# Mutating a nanobody against SPINDLY from Salvia splendens

The target is a segment of the UDP-N-acetylglucosamine--peptide N-acetylglucosaminyltransferase SPINDLY from Salvia splendens, and the binder is a nanobody (VHH).

Target sequence: MYQKALKADPTYKLAAECLAIVLTDLGTSLKLAGNTQEGIQKYYEAVKIDPHYDPAYYNLGVVYSEMMQYDTTLNCYEKAAIERPMYVEAYCNMGVIYKNRGDLESAIAYV

Starting nanobody: EVQLVESGGGVVQPGGSLRLSCVASRISISNYAMAWYRQTPGNQRDWLATIFIGGVIMYADSVKGRFTVSRDNAKNTVYLQMNSLRPEDTALYYCRDQQSGYWGQGTLVTVSS

A model of the two together, with the target as the first chain:
């Protein structure tokens, strides 16, 4: 059986969605416990399993923002916004980054 | 209410090119993340590309290198340049304001010999 056909299987899709949720929750728990790199790794595992799981992209953005890695933060929020249209929190947080950089045109567009 | 009107669809041979246009009204596209999607019969709409306000453009892997998004703020228009077209690119193509979620009406692209 082709791997493409396997990934289109509704049973695989449901399992991947459940695993992505669990991995993301684990990533958040690890981050809150001070294990930030392990937390990040779990978020990346989550999006590898389910590339459409927007909360993992969003949580990556949050953790990179806390690390002041703002270019990576923007990239993560952009991916989250692609997977979840009308993702107000992602756009608002992108706007704050642009405001802090003095790019007011972009900041206004996202608030 | 926001209106998005796509145009430029048509019939083209494999390997050919088309440029789609999406003209917006009641919003200024310079203030919004604008996206292109496509839909084949019996399937959900597939994301193709998004142009964000900050100038970042992201593409789906299936079209990266063949499709290019641009915008003309003075004409309030977003473009999708489609090159090296394949029969599997046959679809109804939609423009979307990704921030507010409004859809255009769609323009049909048919790639056939």
């Amino acid at each position: 059986m082709y791997q493409k056909a396997l990934k289109a299987d509704p049973t695989y899709k449901l399992a991947a969605e459940c695993l992505a949720i669990v991995l993301t929750d684990l990533g958040t728990s690890l981050k809150l416990a001070g294990n930030t790199q392990e937390g990040i790794q779990k978020y990346y595992e989550a999006v590898k399993i389910d590339p459409h799981y927007d909360p993992a992209y969003y949580n990556l953005g949050v953790v990179y923002s806390e690390m002041m890695q703002y270019d990576t933060t923007l990239n993560c929020y952009e991916k989250a916004a692609i997977e979840r249209p009308m993702y107000v929190e992602a756009y608002c947080n992108m706007g704050v980054i642009y405001k802090n950089r003095g790019d007011l045109e972009s900041a206004i567009a996202y608030v | 209410e926001v209106q998005l009107v796509e145009s430029g669809g048509g019939v083209v041979q494999p390997g050919g090119s088309l440029r789609l246009s999406c003209v917006a009204s009641r919003i200024s596209i310079s203030n919004y993340a604008m996206a292109w999607y496509r839909q084949t019969p019996g399937n959900q709409r597939d994301w193709l590309a998004t142009i964000f306000i900050g100038g970042v453009i992201m593409y789906a892997d299936s079209v990266k290198g063949r499709f290019t998004v641009s915008r003309d703020n003075a004409k309030n228009t977003v473009y999708l340049q489609m090159n090296s077209l394949r029969p599997e690119d046959t679809a109804l193509y939609y423009c979307r304001d990704q921030q507010s979620g409004y859809w255009g009406q769609g323009t049909l692209v048919t790639v056939s010999s």

The site is largely helical. It includes the target's charged Glu78 and Lys79, nonpolar Ala81 and Ile82, and aromatic Tyr91, along with a loop carrying Pro85 and Met86. The starting nanobody also reaches the target's Ser106, Ala109 and Tyr110. Residues are numbered sequentially along each chain, without an antibody numbering scheme.

Nothing here is measured in the laboratory: all structures and binding effects are computed predictions. Each step mutates the best design so far, called the reference, and is compared with it. The starting nanobody is the first reference.

Step 1. G54V, in CDR2, is predicted to be very harmful. The binder's Gly54 only grazes the target's Tyr98, Ser106 and Tyr110, and with valine there the complex cannot be modelled reliably. A short, branched, nonpolar side chain may be a poor match for this spot, although such faint original contacts do not reveal why. The reference keeps glycine.

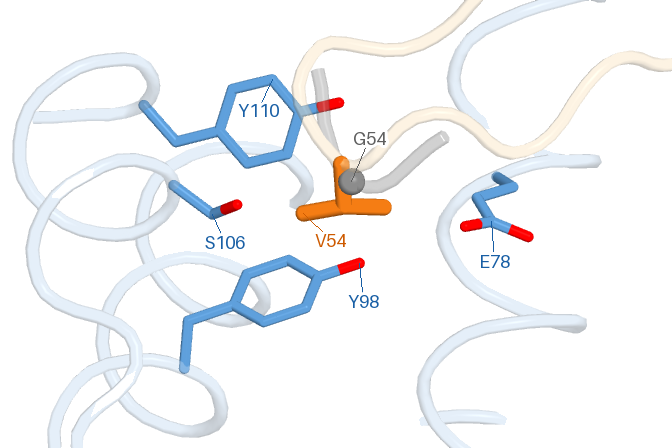
G54V overlaid on the reference pose near target Glu78, Tyr98, Ser106 and Tyr110, with the old side chain gray, the new one orange and target residues blue, as in all close-ups. These views use one predicted model apiece and draw its polar contacts as dashes; only those that persist from model to model count as bonds in the text.

Step 2. With F52N, predicted binding is much weaker. The binder's Phe52, in CDR2, lies against the target's Glu78, Ile82 and Tyr91, while the asparagine variant has no dependable binding position. A small polar amide probably cannot replace a broad ring that covers nonpolar surface on several residues at once. The mutation is dropped.

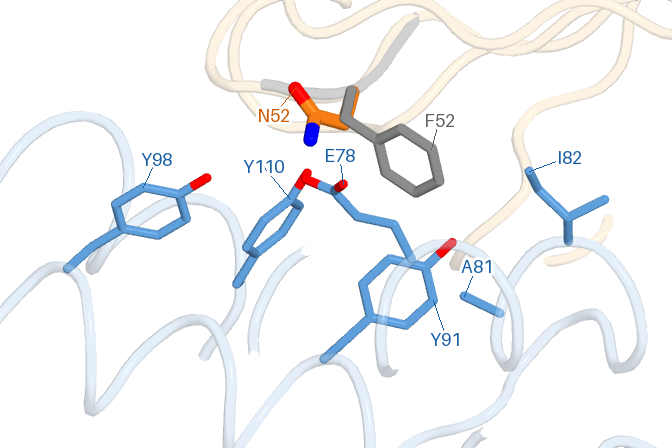
F52N overlaid on the reference pose, with target Glu78, Ala81, Ile82, Tyr91, Tyr98 and Tyr110.

Step 3. I53N is predicted to be strongly deleterious. The binder's Ile53 rests against the target's Ser106, Ala109 and Tyr110, and its backbone hydrogen-bonds to Tyr110. Asparagine has the same backbone groups, yet the placement of the nanobody becomes uncertain, which suggests that the shape or nonpolar character of isoleucine matters in this design. Ile53 stays.

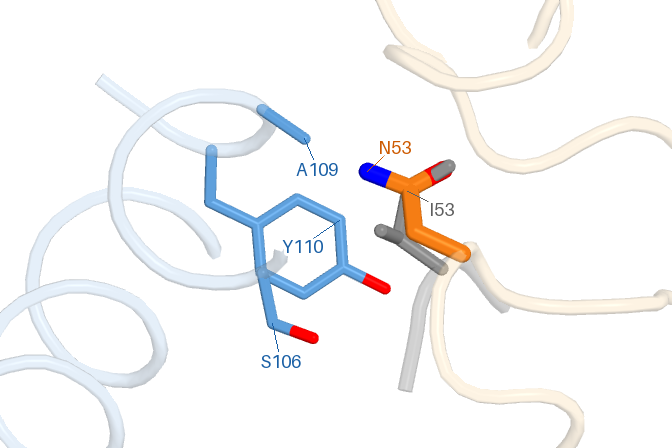
I53N overlaid on the reference pose, with target Ser106, Ala109 and Tyr110.

Step 4. Under N31M, F52V and Q99M together, the modelled interaction gets much weaker. In the reference, Asn31 of CDR1 brushes the target's Ala109, Phe52 covers its patch around Ile82, and Gln99 of CDR3 leans on the target's Tyr91 and Tyr110. The variant yields no trustworthy complex. Losing the ring is a plausible cause given step 2, but the effects cannot be separated, and none of the mutations is kept.

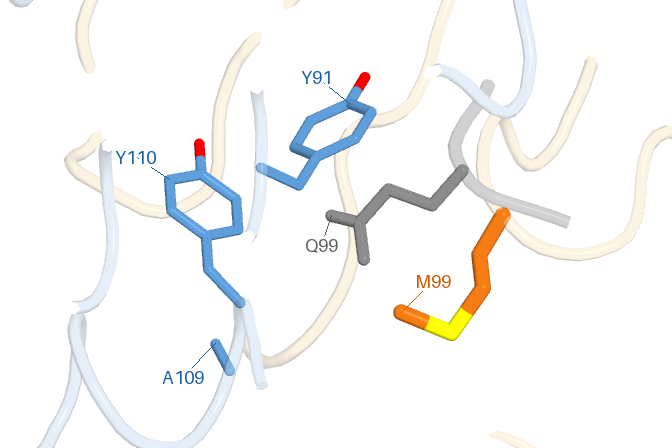
Q99M overlaid on the reference pose, with target Tyr91, Ala109 and Tyr110.

Step 5. The combination I53L, G54L and S100R is predicted to be very harmful. It reshapes the side chain facing the target's Ala109 and Tyr110, adds nonpolar bulk next door, and places a long cation where the binder's Ser100 just reaches the target's Met86. No convincing arrangement emerges. Any of these changes could be responsible, and the reference is unchanged.

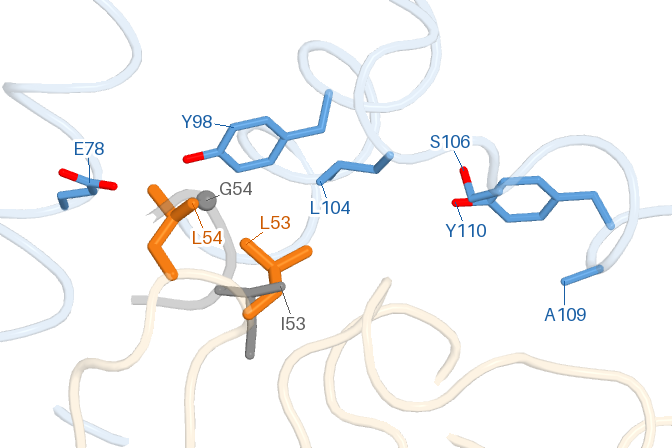
I53L and G54L, with target Glu78, Tyr98, Leu104, Ser106, Ala109 and Tyr110.

Step 6. F52I makes predicted binding far weaker. Isoleucine is hydrophobic, like the phenylalanine it replaces against the target's Glu78, Ile82 and Tyr91, but the docking is no longer reliable. Hydrophobicity alone therefore seems insufficient, and the reach or flat face of the ring may be what counts. Phe52 is retained.

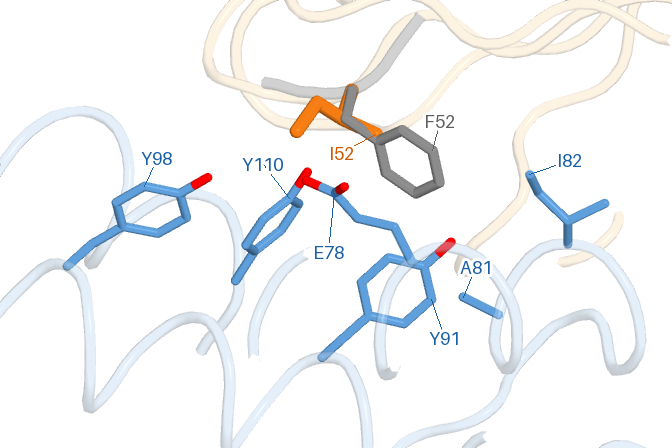
F52I overlaid on the reference pose, with target Glu78, Ala81, Ile82, Tyr91, Tyr98 and Tyr110.

Step 7. A33F, F52L and I53L are jointly predicted to be highly deleterious. The binder's small Ala33, in CDR1, sits directly against the target's Tyr91, so a ring there could cause crowding. The leucines meanwhile alter the CDR2 surfaces that meet the target's Ile82 and Tyr110. With no credible complex to inspect, the loss cannot be assigned to one position, and the set is discarded.

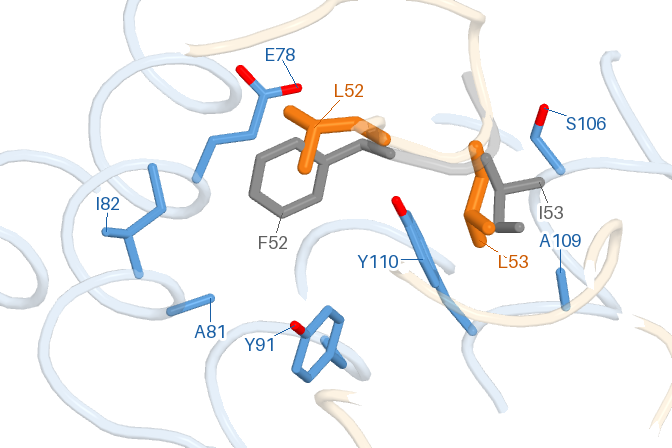
I53L and F52L overlaid on the reference pose, with target Glu78, Ala81, Ile82, Tyr91, Ser106, Ala109 and Tyr110.

Step 8. With T50S, F52S and S100D, the modelled interaction gets far weaker. The binder's Thr50 and Ser100 make only glancing contact with the target's Ile82 and Met86, respectively, whereas Phe52 is closely engaged. Serines at 50 and 52 would leave less nonpolar surface to cover Ile82. That may be why the variant finds no clear position, though the new aspartate could also contribute. Nothing is carried forward.

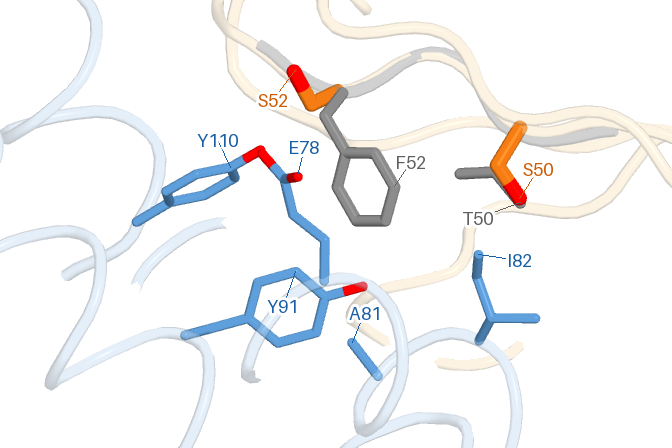
F52S and T50S overlaid on the reference pose, with target Glu78, Ala81, Ile82, Tyr91 and Tyr110.

Step 9. F52L on its own is predicted to be very harmful. Leucine is often a conservative substitute for phenylalanine, but here the fit against the target's Glu78, Ile82 and Tyr91 gives way to an uncertain model. Together with the asparagine and isoleucine results, this points to a need for a large aromatic side chain. The reference keeps its ring.

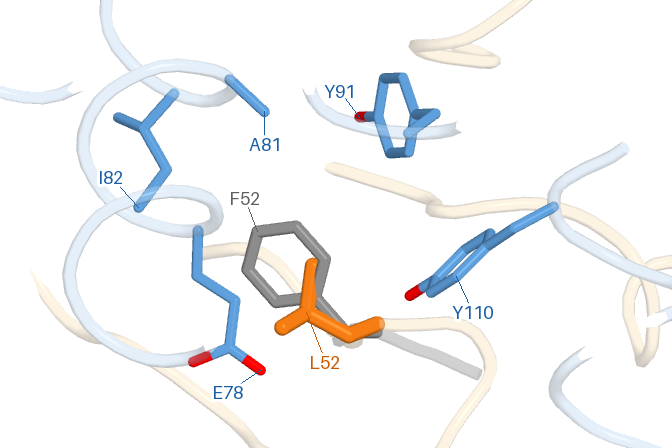
F52L overlaid on the reference pose, with target Glu78, Ala81, Ile82, Tyr91 and Tyr110.

Step 10. For S100D alone, predicted binding is much weaker. The binder's Ser100 has just a marginal contact with the target's Met86, yet the aspartate variant cannot be placed reliably. The contacts do not explain so large a loss. A negative charge may be unwelcome here, or it may disturb the shape of CDR3. Serine remains.

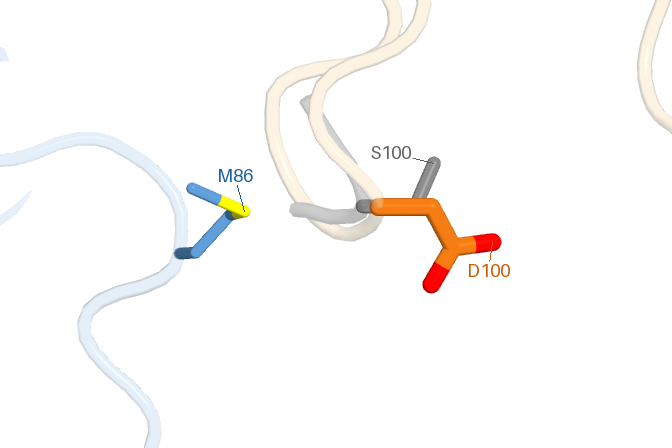
S100D overlaid on the reference pose, with target Met86.

Step 11. S30R, V56T and M58Y together are predicted to be strongly beneficial. In CDR2, Tyr58 preserves methionine's packing against the target's Glu78, Lys79 and Ile82 while adding hydrogen bonds to Asn75 and Glu78. Thr56 touches Glu78 more lightly than valine does, and in CDR1 Arg30 skims the target's Glu105, where serine has no lasting contact. The binder's Phe52 also gains contact with the target's Ala81. Tyrosine's pairing of a ring and a hydroxyl plausibly suits this partly nonpolar, partly polar surface, but no mutation is tested alone, so the credit belongs to the set. This variant becomes the reference.

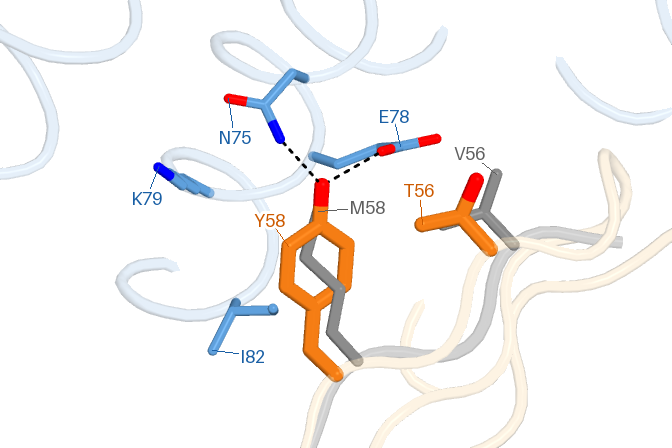
M58Y and V56T, with target Asn75, Glu78, Lys79 and Ile82.

Step 12. Q98I, in CDR3, is predicted to be harmful. The binder's Gln98 hydrogen-bonds to the backbone of the target's Ala81, rests against Pro85, and forms a backbone-to-backbone hydrogen bond with Met86. Isoleucine preserves only the bond to Met86, which needs no side-chain atoms. The loss probably reflects glutamine's longer reach and its amide, which can satisfy an exposed backbone group. Gln98 stays.

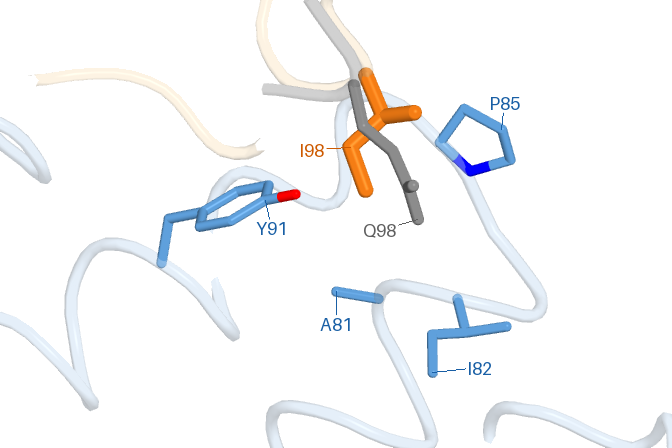
Q98I, with target Ala81, Ile82, Pro85 and Tyr91.

Step 13. With G54R, the modelled interaction gets stronger. Where glycine only grazes the target's Tyr98, arginine lies along Leu74, hydrogen-bonds to Asn75 and forms a salt bridge with Glu78. The binder's Thr56 also gains a hydrogen bond to Glu78. Unlike the valine of step 1, arginine has a flexible stem and a positive tip that can reach these polar partners, which likely explains the contrast, although the surrounding design also differs. G54R joins the reference.

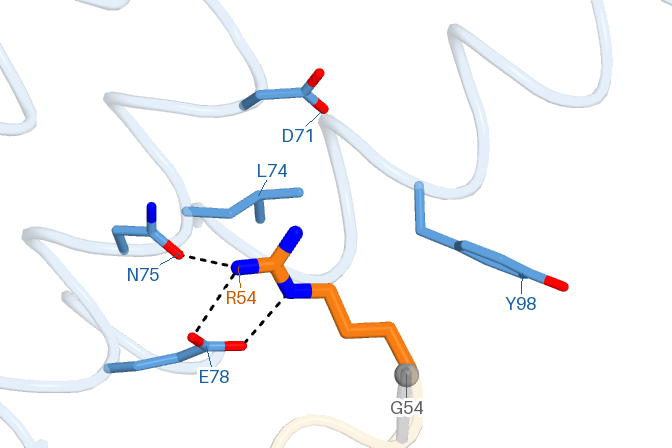
G54R, with target Asp71, Leu74, Asn75, Glu78 and Tyr98.

Step 14. A33E is predicted to be strongly deleterious. Glutamate keeps alanine's contact with the target's Tyr91 and adds a hydrogen bond to it, while the binder's Arg54 gains packing against Glu78. However, the binder's Gln98 loses its hydrogen bonds to the target's Ala81 and Met86 backbones, and Gln99 no longer rests against Tyr91. The larger, charged side chain appears to displace CDR3, showing how a local gain can cost more elsewhere. Alanine is retained.

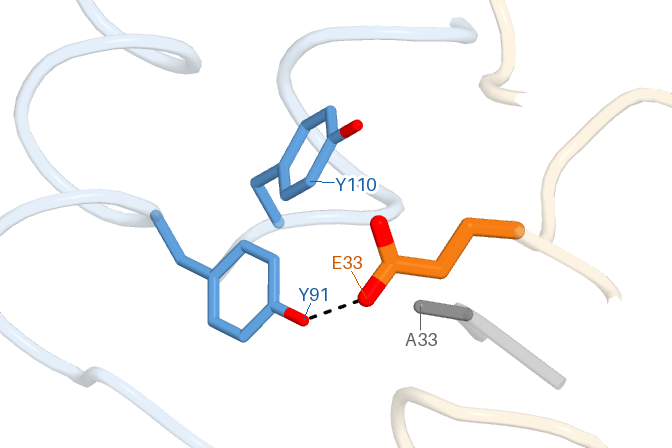
A33E, with target Tyr91 and Tyr110.

Step 15. T56R is predicted to be neutral. Threonine's hydrogen bond to the target's Glu78 is exchanged for one from arginine to Asn75. Elsewhere, the binder's Arg30 settles against the target's Glu105 and Arg54 against Tyr98, without a clear net benefit. Position 56 seems able to use either polar partner, and the reference keeps threonine.

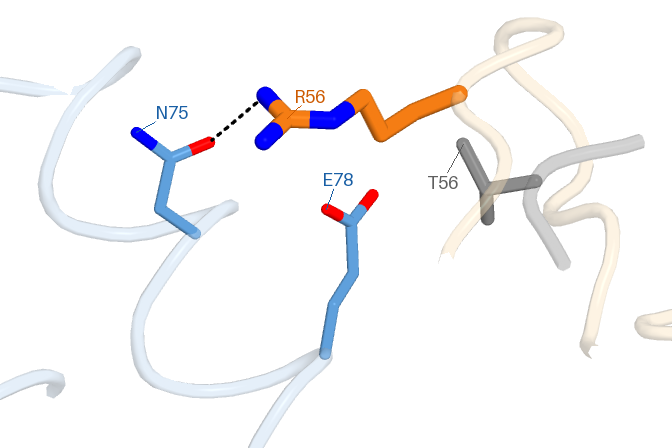
T56R, with target Asn75 and Glu78.

Step 16. R54E leaves predicted binding far weaker. The binder gives up the arginine that engages the target's Leu74, Asn75 and Glu78, and no well-defined complex remains. Glutamate cannot make the salt bridge and would probably be repelled by Glu78 and the nearby Asp71. This supports the inference that positive charge, beyond length alone, suits the position. Arg54 stays.

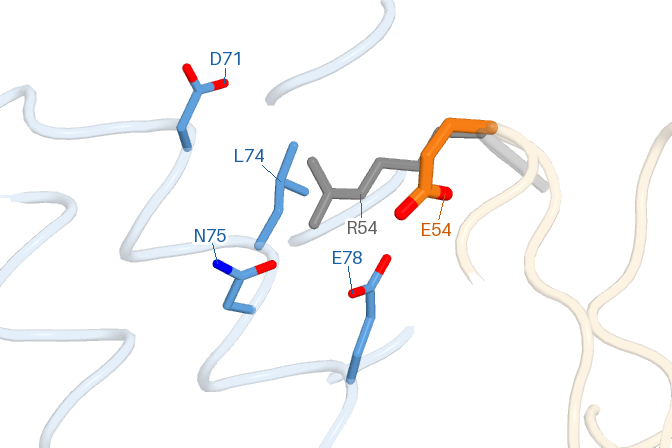
R54E overlaid on the reference pose, with target Asp71, Leu74, Asn75 and Glu78.

Step 17. With N31Y, A33P and Q99S, the modelled interaction gets weaker. The binder's Tyr31 meets the target's Glu105 and Ala109, where asparagine has no persistent contact, and Pro33 and Ser99 both still touch the target's Tyr91. These contacts do not account for the decline. Proline might strain CDR1, or serine might cover Tyr91 less well than glutamine, but neither is tested separately. The set is not adopted.

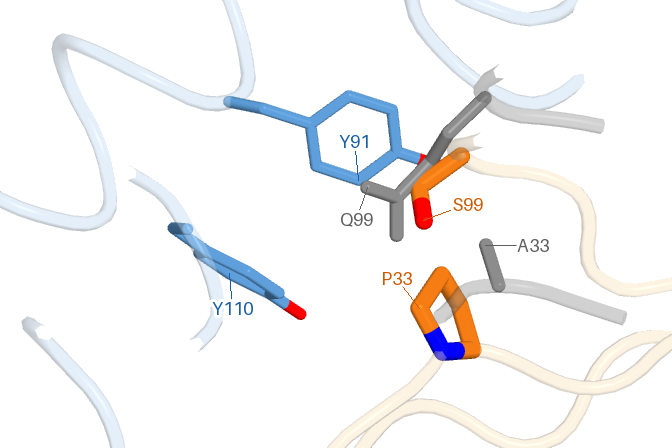
Q99S and A33P, with target Tyr91 and Tyr110.

The best design overall is the reference from step 13, carrying S30R, G54R, V56T and M58Y. Its interface is modelled with confidence, and its predicted binding is much stronger than that of the starting nanobody.

Final nanobody: EVQLVESGGGVVQPGGSLRLSCVASRISIRNYAMAWYRQTPGNQRDWLATIFIRGTIYYADSVKGRFTVSRDNAKNTVYLQMNSLRPEDTALYYCRDQQSGYWGQGTLVTVSS

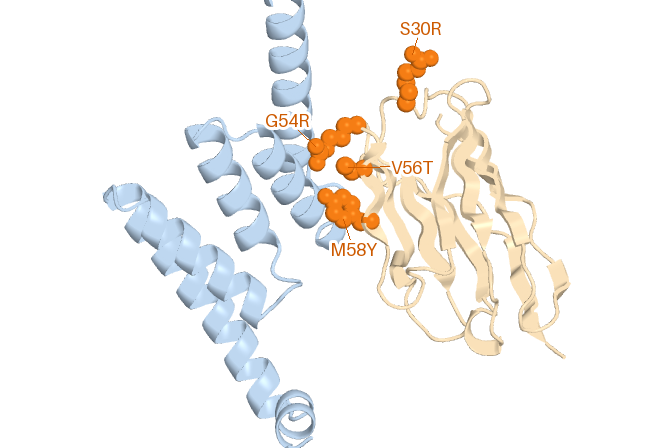
The whole final complex, with the target pale blue, the binder pale orange and the side chains that differ from the start shown as orange spheres.

For this target, the predictions favor a nonpolar center flanked by well-placed polar contacts. At the center, the binder's Phe52 covers the target's Glu78, Ala81, Ile82 and Tyr91, with framework Trp47 also against Ile82. Position 52 appears to need its aromatic ring, since every smaller replacement tried is unfavorable.

Around the target's Glu78, the predictions favor positive charge and hydrogen-bond donors from CDR2. Arg54 supplies the salt bridge and also reaches Leu74 and Asn75, while Thr56 and Tyr58 hydrogen-bond to Glu78 and the tyrosine ring covers Lys79 and Ile82. Arginine serves about equally well at 56. The support for Thr56, Tyr58 and the peripheral Arg30 over the original residues comes only from their joint introduction.

On the other flank, the favored binder keeps a small Ala33 and Gln99 against the target's Tyr91, Arg96 against Pro85, and Gln98 bonded to the backbones of Ala81 and Met86. The predictions argue against acidic residues at binder positions 33, 54 and 100, valine at 54 and isoleucine at 98. They also disfavor asparagine in place of Ile53, though that result comes from the starting design and Ile53 is not among the final design's main contacts. A new contact is favored only if the rest of the interface stays in place.